Designing a minibinder against RepB

The target is the plasmid partitioning protein RepB from Phyllobacteriaceae.

Target sequence: MNRLRLEYATEGFLNAMRREQQKQSPADPVPIRSLHEYSPAHRSALMRAVGAAIKLTRPENDNAFEEWSEKRSVNET

Starting minibinder sequence: SALFNFIKSIAEKAGNDELLAAIEKYENSGKEKDAQELINLLKSQIAEKEDILENDKSSPSDKADAAIANVLITFILVLIDPYVAAKRAQ

All structures and binding effects described here are predicted by computation, not measured.

Round 1. T74M replaces a threonine in binder helix 4 that rests against the target's Ala45, Leu46 and Ala49. The result is a predicted loss. Methionine keeps both alanines but loses Leu46, suggesting that its longer side chain fits this spot poorly.

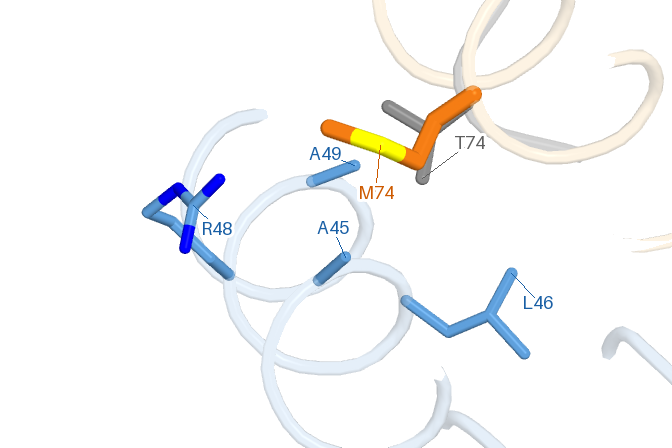
T74M beside target Ala45, Leu46, Arg48 and Ala49, with the old side chain gray, the new one orange and target residues blue. Only one of the repeated predictions is pictured each time, with dashes for its possible hydrogen bonds; a bond that most other predictions lack is treated as absent in the text.

Round 2. E54D shortens a helix 3 glutamate that has no lasting contact with RepB. Predicted binding is essentially unchanged, and the parent sequence stays. Aspartate keeps the charge and likewise stays clear of the target.

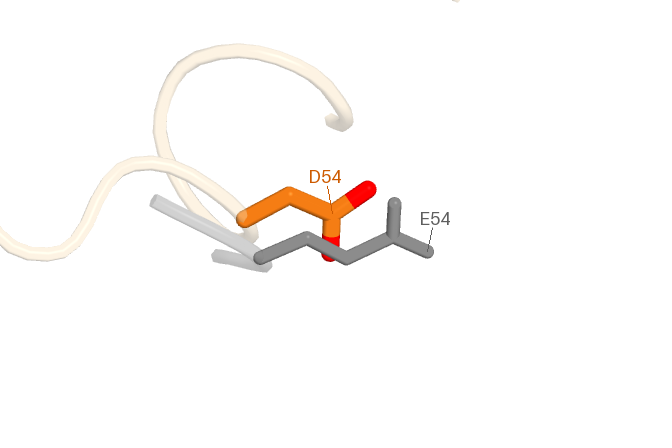
E54D, with no target residue close enough to draw.

Round 3. N40D in helix 3 and I73L in helix 4 alter residues that make no steady contact with the target. Together they bring a predicted gain and enter the parent sequence. Neither new side chain engages RepB, although binder Ala67 now meets target Ala53. The effect may be indirect, and it cannot be assigned to either substitution.

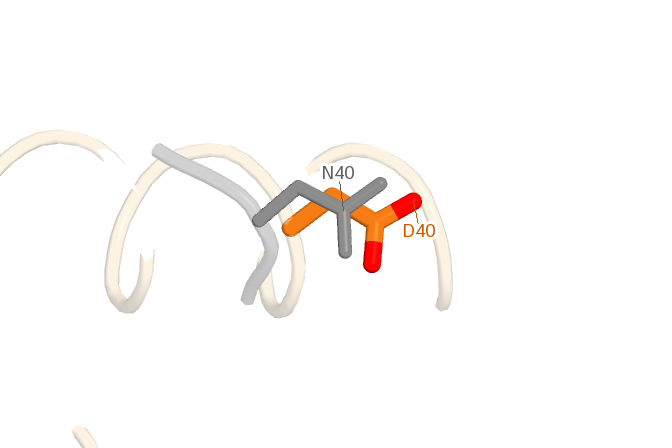
N40D, with no target residue near enough to show.

Round 4. F6S removes a helix 1 aromatic ring that lies against target Met17, Glu20 and Gln21. A large predicted loss follows. The complex can no longer be modelled with confidence, so serine's contacts are unknown. The ring probably helps anchor helix 1 by covering nonpolar surface.

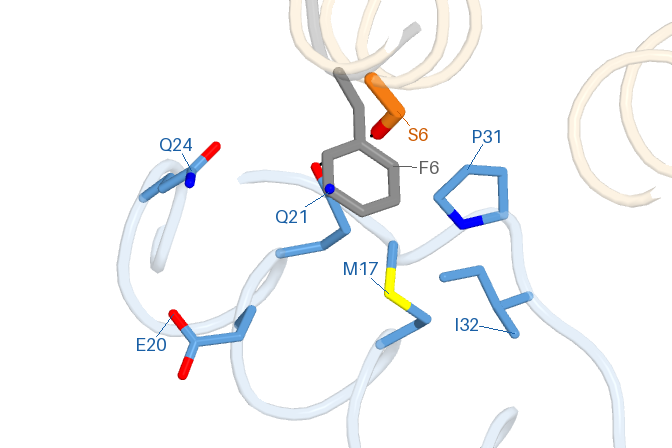
F6S near target Met17, Glu20, Gln21 and Ile32.

Round 5. P82E replaces a helix 4 proline that touches target His42. This gives a predicted gain, and Glu82 joins the parent sequence. The glutamate lies against target Arg33 and Tyr38 and forms a salt bridge with the arginine, while binder Leu72 picks up target Phe13. Charge pairing is the likely benefit, though removing proline may also ease the helix.

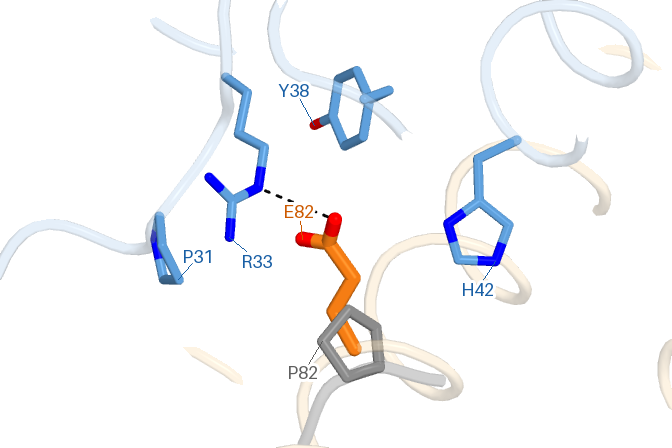
P82E among target Arg33, Tyr38 and His42.

Round 6. F6Q puts a polar amide in place of the ring that contacts target Met17, Glu20 and Gln21. The predicted loss is large. Glutamine hydrogen-bonds to the Met17 backbone and to Gln21, while binder Asn5 loses its backbone hydrogen bond to target Gln24 and helix 4 contacts shift. New hydrogen bonds apparently cannot repay the lost aromatic packing.

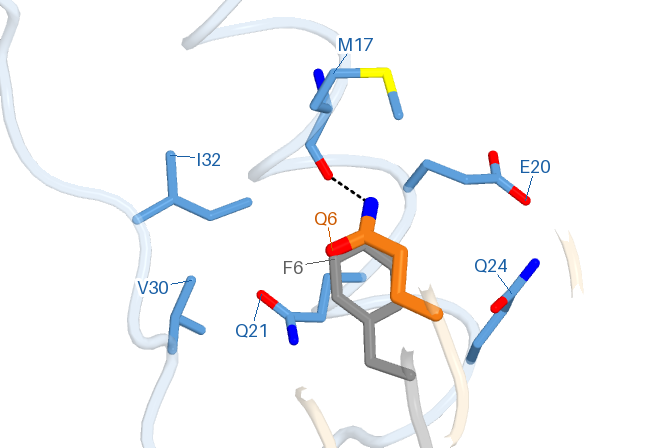
F6Q beside target Met17, Glu20, Gln21 and Gln24.

Round 7. S9L enlarges a helix 1 serine that only grazes target Gln24. There is no clear predicted change, so serine stays. Leucine settles against Gln24, but binder Asn5 loses its hydrogen bond to that residue, and the effects may cancel.

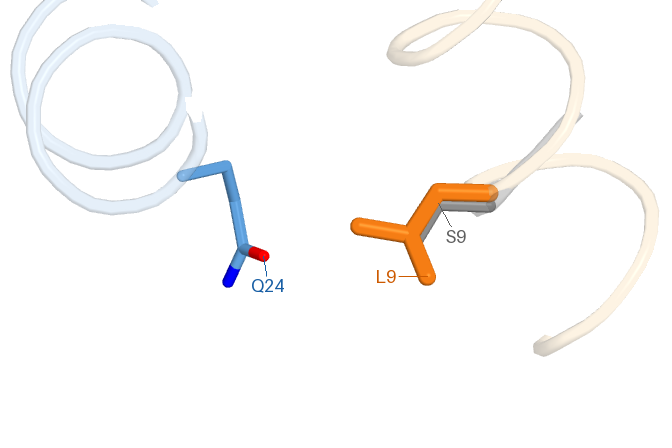
S9L next to target Gln24.

Round 8. N5E and A67R are made together. Binder Asn5 has a backbone hydrogen bond with target Gln24, and binder Ala67 sits against target Ala53. The pair produces a predicted loss. Glu5 preserves the hydrogen bond. Arg67 contacts target Ala52 and Leu56 and hydrogen-bonds to the Ala52 backbone, but brings its positive charge near target Lys55. Binder Pro60, Lys63 and Asn70 also lose contacts. Repulsion and crowding are plausible causes, though neither substitution is tested alone.

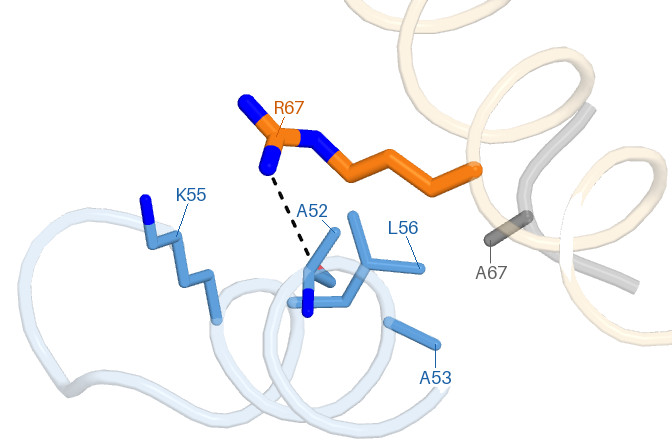
A67R beside target Ala52, Ala53, Lys55 and Leu56.

Round 9. E82K reverses the charge of the binder glutamate that pairs with target Arg33 and leans on Tyr38. It causes a large predicted loss. Lysine still reaches Tyr38, but the salt bridge gives way to neighboring positive charges, which supports charge pairing as the source of glutamate's advantage.

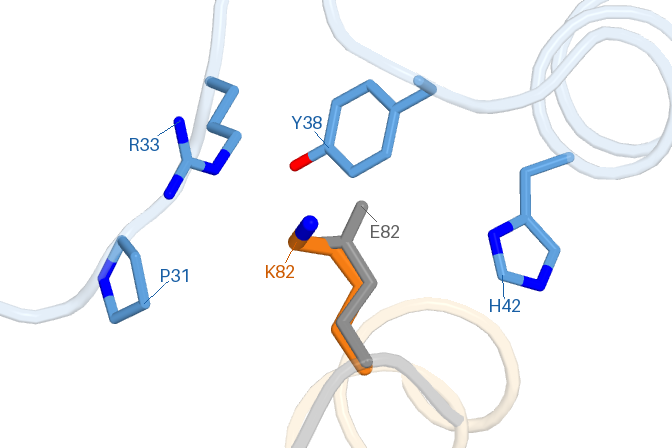
E82K near target Arg33 and Tyr38.

Round 10. V71A trims a helix 4 valine nestled among target Phe13, Ala49 and Val50. The outcome is a large predicted loss. Alanine only brushes Phe13 and Ala49, and binder Leu3, Pro60 and Lys63 lose contacts too. An underfilled hydrophobic pocket probably loosens the wider interface.

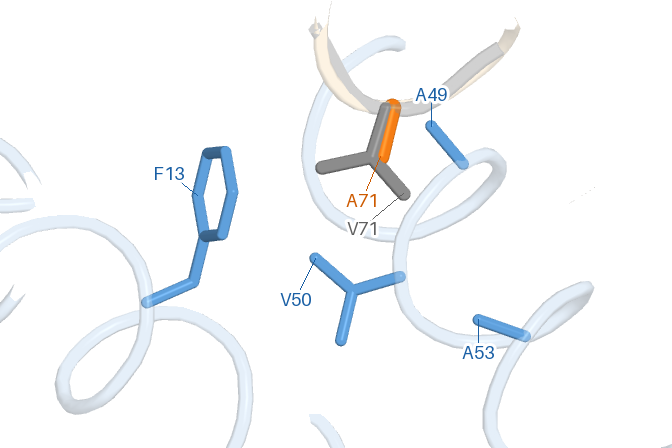
V71A among target Phe13, Ala49, Val50 and Ala53.

Round 11. A64I is combined with V71A. In the parent sequence, Ala64 touches target Trp68, and Val71 meets target Phe13, Ala49 and Val50. This is a predicted loss, though smaller than with V71A alone. Ile64 retains the tryptophan contact, while Ala71 again hardly reaches its neighbors. Extra nonpolar bulk against Trp68 may partly compensate for the gap.

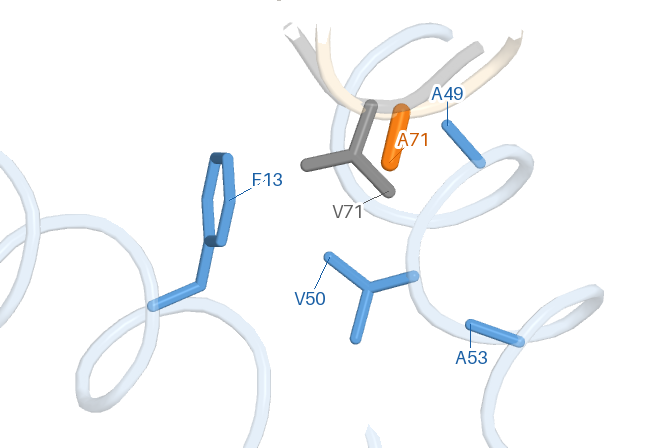
V71A near target Phe13, Ala49 and Val50.

Round 12. A64P and E82D change the alanine against target Trp68 and the glutamate against target Arg33 and Tyr38. Predicted binding stays about level, and neither is carried forward. Pro64 still touches Trp68, and Asp82 keeps the salt bridge without the Tyr38 contact. Negative charge seems to matter more than length at position 82, although the two substitutions could offset each other.

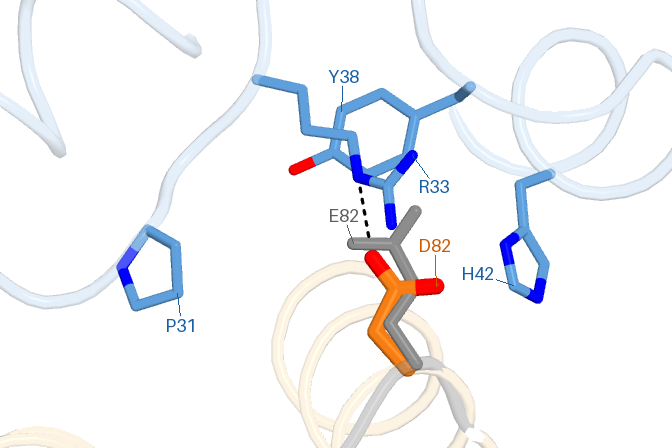
E82D beside target Arg33 and Tyr38.

Round 13. A67L adds bulk where the binder's alanine meets target Ala53. A large predicted loss results. Leucine touches target Ala52, Ala53 and Leu56, but binder Lys63 and Asn70 lose their respective contacts with Leu56 and Ala49, as they do in the arginine variant. A big side chain here may wedge the helices apart even as it makes contacts of its own.

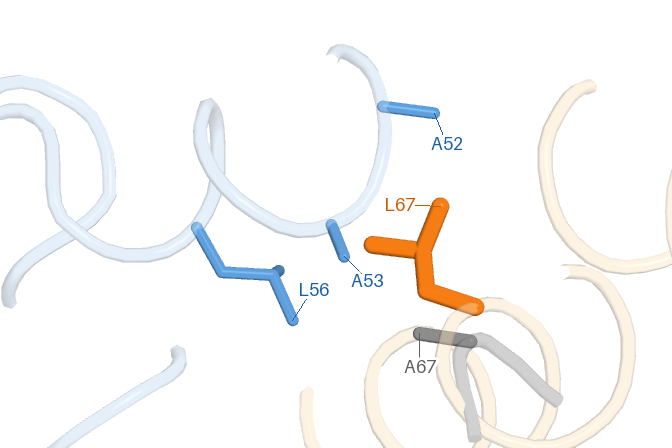
A67L against target Ala52, Ala53 and Leu56.

Round 14. N70G and F75L shrink two helix 4 residues. Asn70 rests on target Ala49, and Phe75 sits among target Phe13, Leu14, Met17, Ile32 and Leu46. The combination brings a large predicted loss. Gly70 scarcely reaches Ala49, Leu75 retains only Phe13 and Met17, and helix 1 contacts rearrange. Poorer filling of the hydrophobic pocket and glycine's tendency to weaken helices could both contribute.

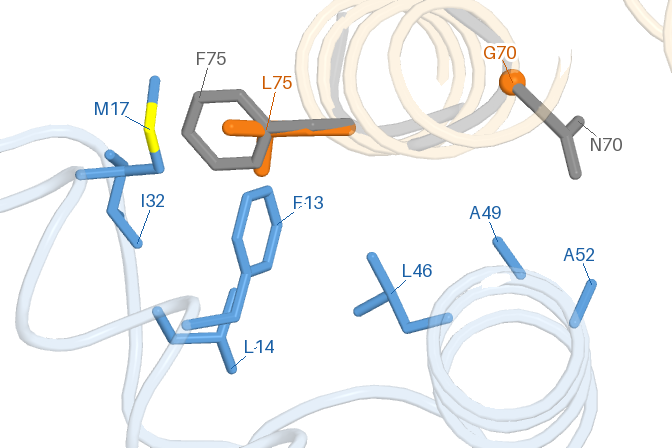
F75L and N70G near target Phe13, Leu14, Met17, Ile32, Leu46 and Ala49.

Round 15. T74I swaps the threonine against target Ala45, Leu46 and Ala49 for another branched residue. It registers as a predicted loss. Isoleucine keeps the same partners, so its own contacts do not explain the result. Elsewhere, binder Ala67 shifts from target Ala53 to Ala52, and binder Pro60 and Lys63 lose contacts. Taken with methionine, this suggests little room for anything larger than threonine.

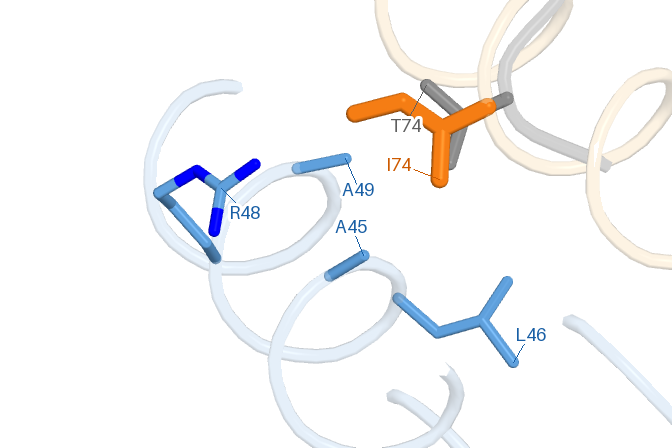
T74I beside target Ala45, Leu46 and Ala49.

Round 16. L3F replaces a helix 1 leucine that touches target Val30. The predicted effect is neutral, and leucine stays. Phenylalanine keeps the Val30 contact, while binder Ser9 takes over from Asn5 in hydrogen-bonding to target Gln24. This site appears to accept either hydrophobic side chain.

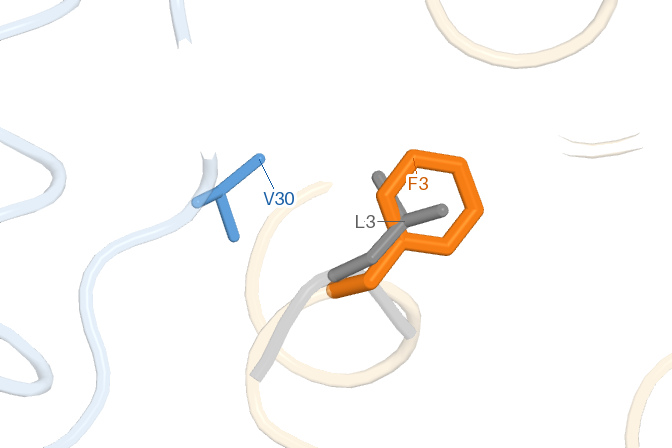
L3F next to target Val30.

Round 17. F6M and F75T remove the binder ring against target Met17, Glu20 and Gln21 and the one among target Phe13, Leu14, Met17, Ile32 and Leu46. The pair gives a large predicted loss. Met6 keeps Gln21 but shifts toward target Pro31 and Ile32, and Thr75 reaches only Met17. Lost aromatic packing is the likely cause, though each substitution's share is unknown.

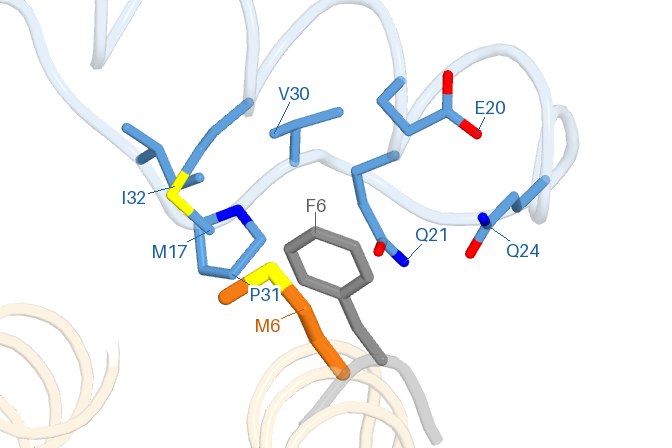
F6M near target Met17, Glu20, Gln21, Pro31 and Ile32.

The best design is the parent sequence from round 5, carrying N40D, I73L and P82E. It shows a large predicted gain over the start, and its interface is modelled with confidence.

Final sequence: SALFNFIKSIAEKAGNDELLAAIEKYENSGKEKDAQELIDLLKSQIAEKEDILENDKSSPSDKADAAIANVLLTFILVLIDEYVAAKRAQ

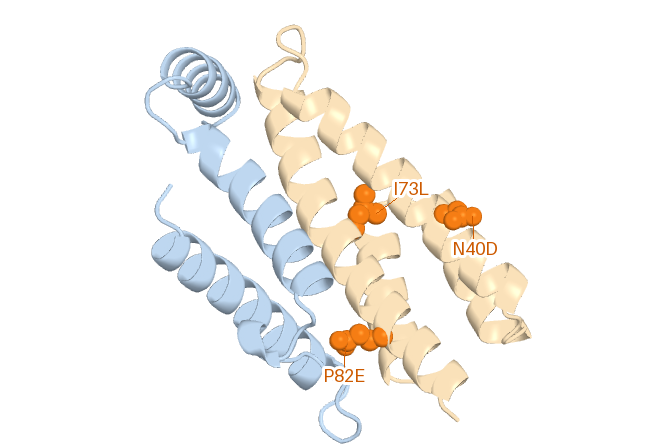
The final complex, with RepB pale blue, the binder pale orange and the side chains that differ from the start as orange spheres.

Against RepB, the predictions favor a closely fitted hydrophobic face on binder helix 4, supported by helix 1. Valine at 71 fills the space by target Phe13, Ala49 and Val50, and phenylalanine at 6 covers target Met17, Glu20 and Gln21. Phenylalanine at 75 also looks central, although it is only replaced alongside other substitutions. Position 82 favors an acidic side chain facing target Arg33. Small residues suit the tighter spots, with alanine at 67 and threonine at 74, while positions 3, 9, 54 and probably 64 are more tolerant.

The predictions argue against shrinking the hydrophobic anchors, trading the ring at 6 for a polar side chain, adding bulk at 67 or 74, and placing positive charge near target Arg33 or, less certainly, Lys55.